Substitutions in a nanobody against a Sulfuricurvum Mrr domain protein

The target was a type IV restriction endonuclease Mrr domain-containing protein from an unclassified Sulfuricurvum, possibly a single domain of it. Its sequence was: MCNTYEIYVNVKSTVKNADKWESIIMQWIENNKQYLEANGFNDSAYWHNEMANISCLVGAIWKVGGVAISEYTTTKGGGQKDYSRADLYFSIDGIKYLVESKYLRDHETKNVNKNNIESEMEQAVGECKSIKDGYVHNRMALVFAVPTDKVQIKLNDYKYDIQVMLKINGRKNLQYDGKNYNTVYLFGTYVNTMK

The site lay mainly along an N-terminal strand and the neighbouring helix. The starting binder was a nanobody of 121 residues: QVQLVESGGGLVQAGGSLRLSCAASGYTSSNILMGWFRQAPGKEREGVAAMFWSGDIPLYADSVKGRFTISRDKGKNTVYLQMDSLKPEDTATYYCAATKWIFSAAAVDHWGQGTQVTVSS

Nothing was measured in the lab: the structures were computed, and each effect was judged from the modelled interface. Numbering is sequential along each chain and follows no antibody scheme.

At the start, K100 to F103 in the binder's CDR3 lay along the strand, making backbone hydrogen bonds to target I7 and V9. In CDR2, F52, I57 and L59 gathered around M26 on the target's helix. Each variant was built from and compared with the template, the best design up to that point.

Once N to W at position 31 was introduced, the nanobody became a far weaker predicted binder. This CDR1 asparagine had hydrogen-bonded to the backbone of target V11 and rested against S13. The variant could not be placed reliably, perhaps because a bulky indole cannot stand in for a small amide there.

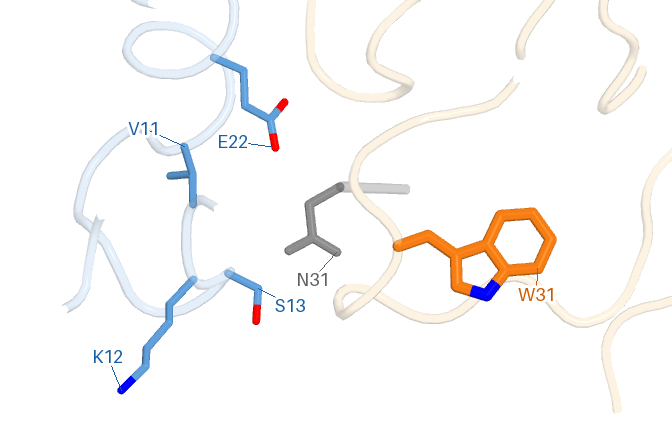
N to W at position 31, overlaid on the template's pose, with the old side chain gray, the new one orange and target V11, K12, S13 and E22 blue. Here and below, any dashes link polar atoms that lie close in one sampled model; some don't hold up in repeat predictions, and the text doesn't count them.

A to L at position 50 with P to A at position 58 left predicted affinity severely compromised. Both CDR2 residues had only grazed target M26, and P58 also E30. No dependable binding mode emerged. Such light contacts did not explain the loss, and neither substitution could be singled out.

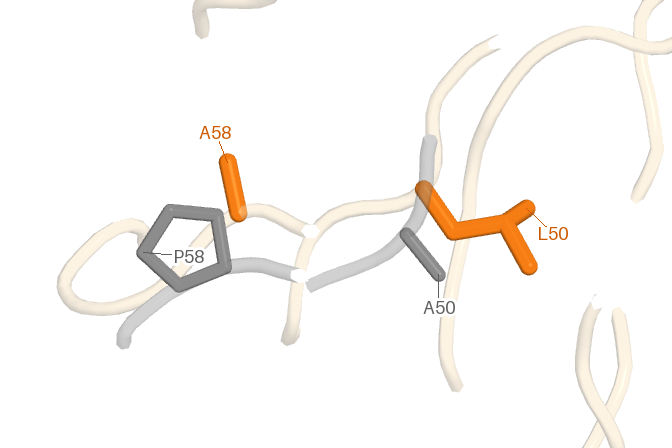
A to L at position 50 and P to A at position 58, with no target residue near enough to draw.

For modelled binding to the target, F to T at position 52 was highly detrimental. The ring had bridged strand and helix, lying against target V9, E22 and M26. The variant had no convincing placement, and threonine was probably too small and polar to fill that space.

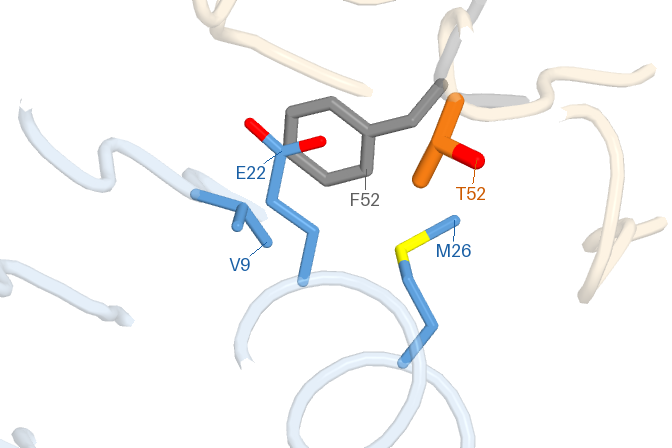
F to T at position 52, beside target V9, E22 and M26.

The binder was changed by A to P at position 50, and a large predicted impairment followed. Alanine had scarcely reached target M26, yet the whole complex became uncertain. Proline restricts the backbone and lacks an amide hydrogen, so it may have distorted the base of CDR2.

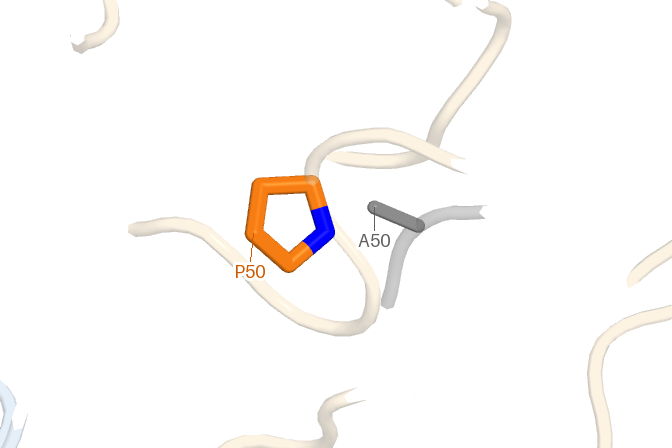
A to P at position 50, overlaid on the template's pose, with no target residue near enough to draw.

F to S at position 103 was computed to be strongly affinity-reducing. The phenylalanine had leaned on target N3 and I7, and with serine no reliable complex was found. A small hydroxyl side chain presumably could not replace the ring's broad nonpolar surface.

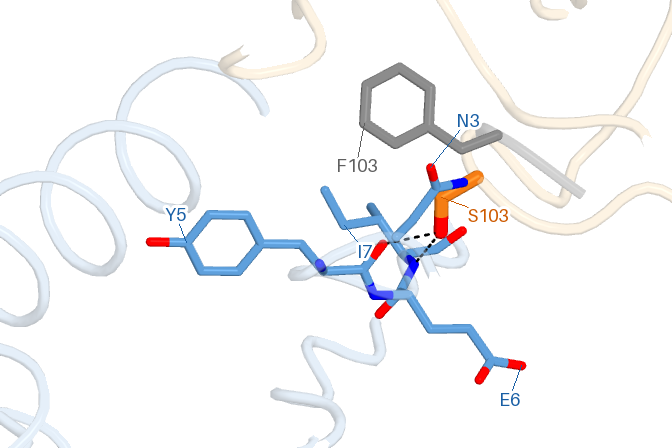
F to S at position 103, near target N3, Y5, E6 and I7.

Under L to V at position 33 and L to F at position 59, predicted affinity went down sharply. Binder L33 had brushed target M26, while L59 had nestled among target I7, M26, I29 and E30. The variant's placement was uncertain. A rigid ring may have crowded the helix, but the two effects were not separated.

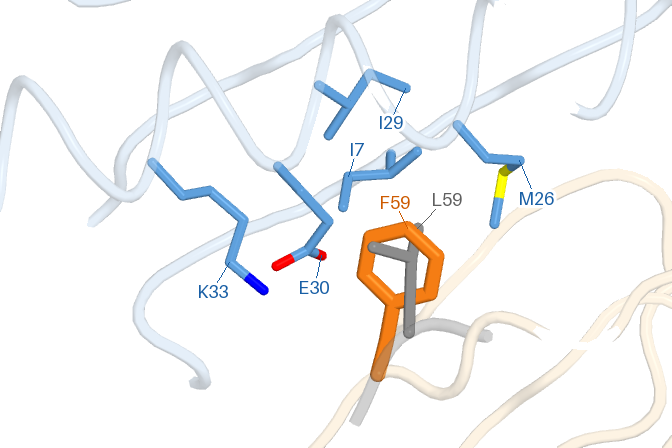
L to F at position 59, among target I7, M26, I29, E30 and K33.

With T to I at position 28 and L to I at position 33, the nanobody became a tighter predicted binder. Position 28 had no consistent contact before or after, while position 33 shifted its light touch from target M26 to V9. Elsewhere, binder K100 gained a hydrogen bond to target N10, and binder K65 no longer sat near the like-charged target K33. Binder L59 lost its contact with target I7, and binder D62 its hydrogen bond to target T4. The pair may have reseated the loops, and this variant became the template.

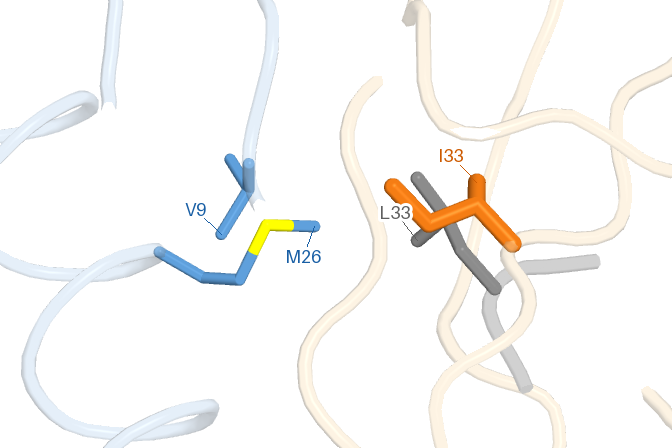
L to I at position 33, near target V9 and M26.

D to S at position 56 with F to K at position 103 severely compromised modelled affinity. In the template, D56 had hydrogen-bonded to target S23 and F103 had rested on target N3. No trustworthy complex remained. Losing the carboxylate, exchanging a ring for a charge, or both could have been responsible.

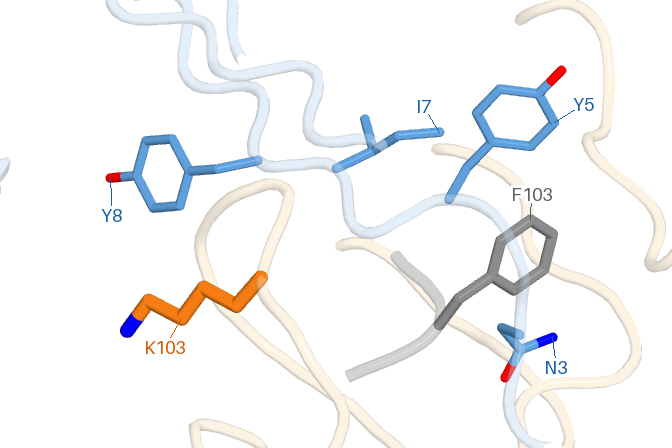
F to K at position 103, overlaid on the template's pose, near target N3, Y5, I7 and Y8.

For predicted binding, I back to L at position 33 with L to D at position 59 was very detrimental. Binder I33 had grazed target V9, and L59 had lain against target M26 and E30. The variant found no clear placement. A carboxylate beside methionine and glutamate seemed a poor match, although the reversion may also have contributed.

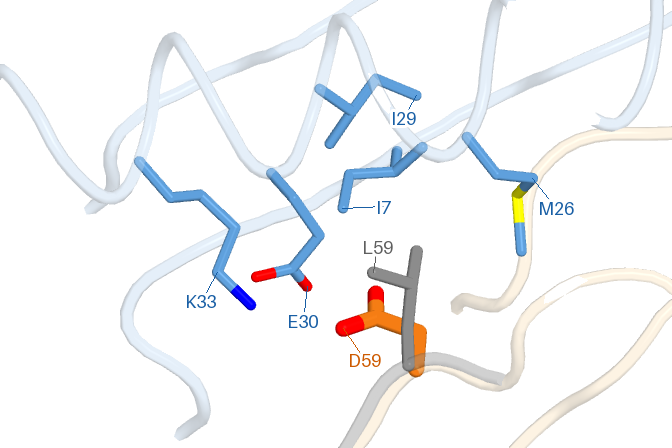
L to D at position 59, overlaid on the template's pose, among target I7, M26, I29, E30 and K33.

Changing K to N at position 100 had essentially no net effect on predicted binding. Lysine had contacted target Y8 and N10 and hydrogen-bonded to the latter. Asparagine lost N10, kept Y8 and the backbone pairing with target V9, and added a hydrogen bond to the V9 backbone. The exchange apparently balanced out, and the template kept lysine.

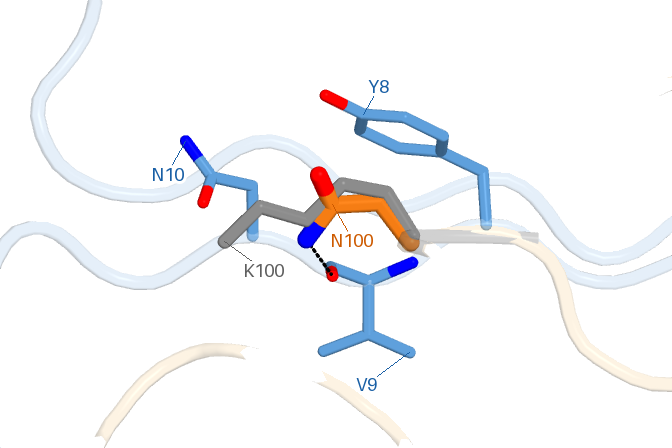
K to N at position 100, beside target Y8, V9 and N10.

S to Y at position 54 was modelled as affinity-reducing. Serine had hydrogen-bonded to target E22, whereas tyrosine made no lasting contact. Its hydroxyl probably sat too far from the binder's backbone to serve the same carboxylate.

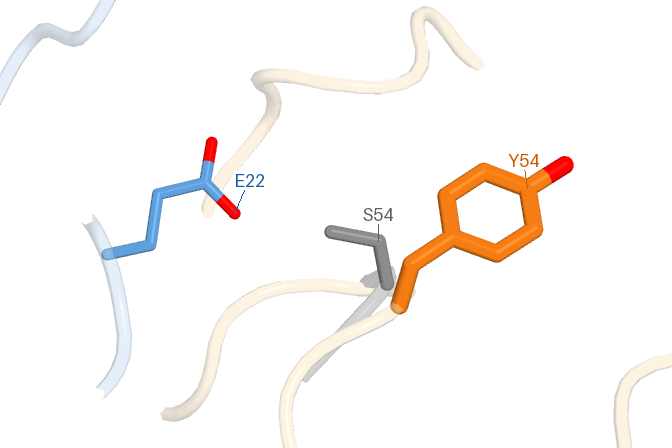
S to Y at position 54, near target E22.

Under F to W at position 52, predicted affinity fell steeply. Phenylalanine had fitted among target V9, E22 and M26, but tryptophan gave no dependable complex. Together with the threonine result, this suggested a space closely matched to a single ring.

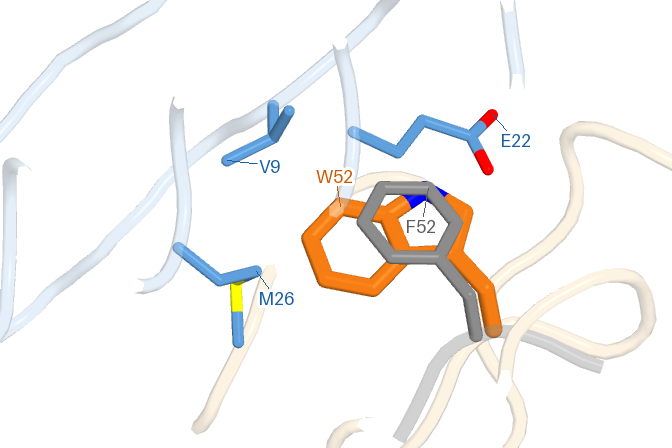
F to W at position 52, beside target V9, E22 and M26.

Once L to S at position 59 was introduced, the nanobody was expected to bind far more weakly. Leucine's packing against target M26 and E30 gave way to a hydrogen bond with target K33. Binder K65 moved its salt bridge from target E30 to E37 and came near the positive K33, while binder N31 lost its bond to the target V11 backbone. The new polar contacts apparently could not repay the lost hydrophobic packing.

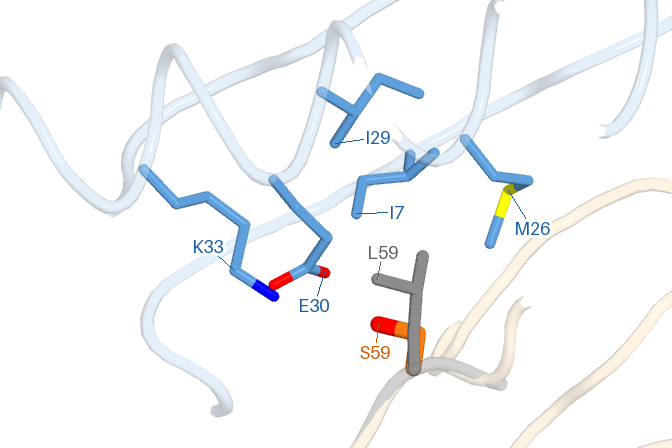
L to S at position 59, among target I7, M26, I29, E30 and K33.

L to V at position 59 left computed affinity badly compromised. Where leucine had reached target M26 and E30, valine yielded no reliable placement. Hydrophobicity alone thus seemed insufficient, and leucine's length and shape probably mattered too.

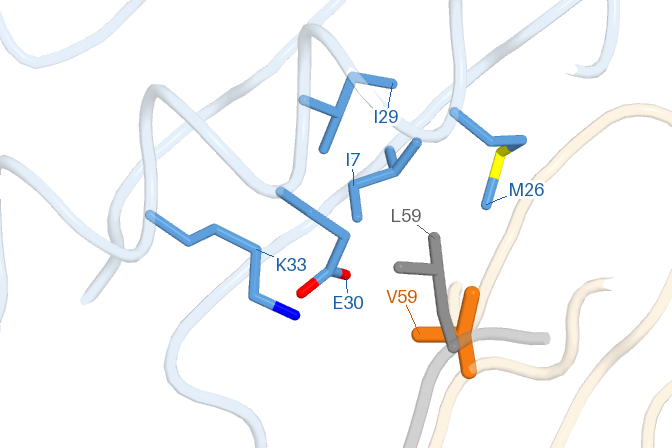
L to V at position 59, among target I7, M26, I29, E30 and K33.

For modelled binding, A to H at position 50 with I to A at position 102 was highly detrimental. Binder A50 had only skimmed target M26, while I102 had paired with the target I7 backbone and pressed against I7 and M26. The complex became uncertain, possibly through crowding at 50, a cavity at 102, or both.

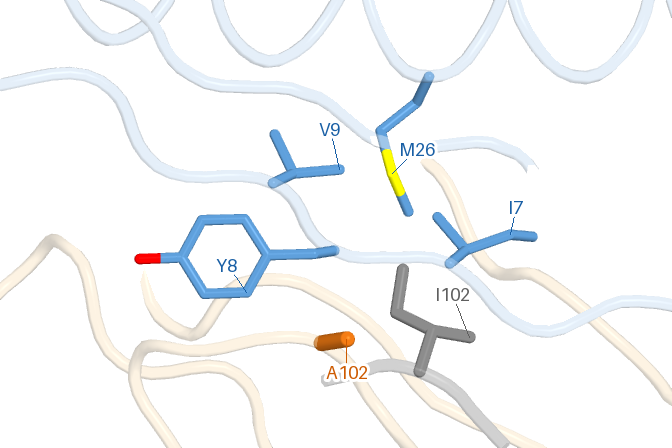
I to A at position 102, overlaid on the template's pose, near target I7, Y8, V9 and M26.

The binder was changed by N to K at position 31, and predicted binding was greatly impaired. In this template, asparagine had hydrogen-bonded to target N10 and the V11 backbone. Lysine, like tryptophan, gave no convincing complex, suggesting a need for a compact group able to both donate and accept hydrogen bonds.

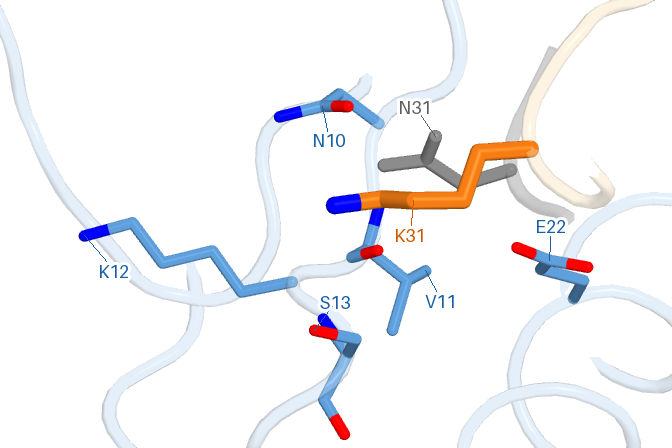
N to K at position 31, near target N10, V11, K12, S13 and E22.

I to V at position 57 was predicted to be affinity-enhancing. Both residues lay against target S23 and M26, but valine contacted target Q27 where isoleucine had reached V64. Having one carbon fewer may have let CDR2 settle better against the helix. V57 joined the template.

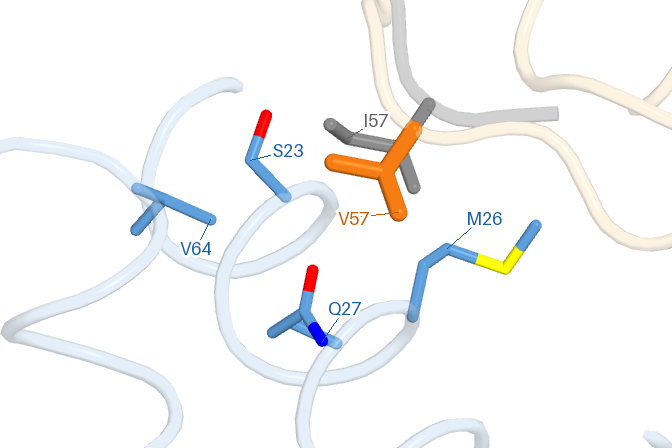
I to V at position 57, beside target S23, M26, Q27 and V64.

Under I to V at position 33 and K to N at position 100, predicted affinity went up. Position 33 still grazed target V9, and asparagine again traded target N10 for an extra bond to the V9 backbone. Binder I102 gained packing against V9, while binder W101 lost contact with target E6. Asparagine alone had been neutral on an earlier template, so the gain may have come from valine or from the combination. Both were kept.

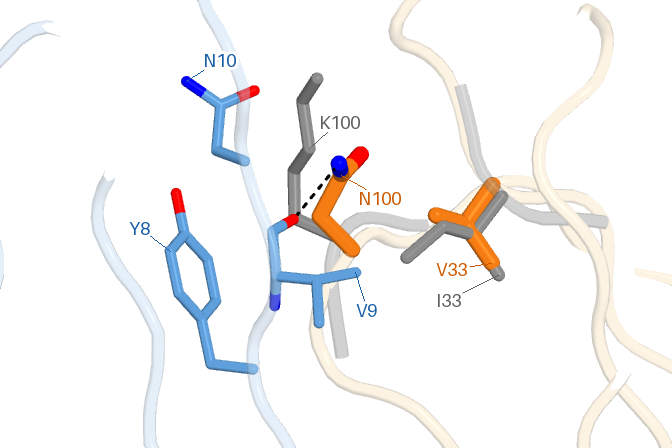
I to V at position 33 and K to N at position 100, with target Y8, V9 and N10.

This variant was the best overall, with a confidently modelled interface and far better predicted binding than the start. It carried I28, V33, V57 and N100: QVQLVESGGGLVQAGGSLRLSCAASGYISSNIVMGWFRQAPGKEREGVAAMFWSGDVPLYADSVKGRFTISRDKGKNTVYLQMDSLKPEDTATYYCAATNWIFSAAAVDHWGQGTQVTVSS

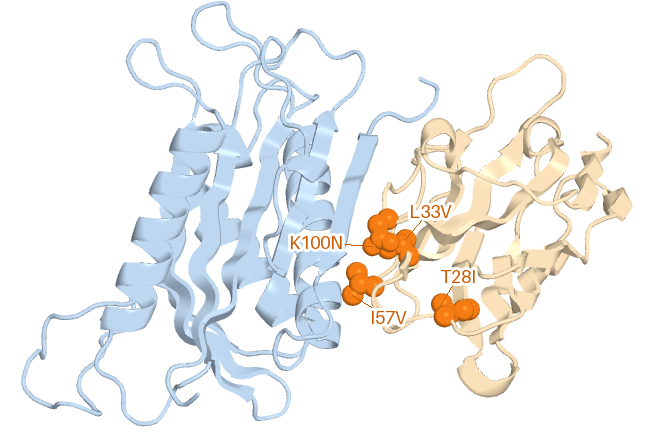
The final complex, with the target pale blue, the binder pale orange and side chains that differ from the start as orange spheres.

Overall, the predictions favored a binder that enclosed target M26 in closely fitted hydrophobic side chains while pairing with the adjacent strand. On the helix, that meant binder F52, L59 and the compact V57. Along the strand, it meant backbone hydrogen bonds from I102 and from asparagine or lysine at 100, plus an aromatic ring at 103. Binder W101 covered target Y8, L155 and M165 but was never varied. At the rim, the predictions favored small polar residues, with binder N31 bonding to target N10 and binder S54 to target E22. Beta-branched residues at 28 and 33 accompanied gains, though only in paired substitutions.

The predictions argued against long or bulky residues at 31 and 54, resizing the side chain at 52, shorter or polar residues at 59, and removing the ring at 103. They also favored leaving alanine at 50, although only proline was tested there alone.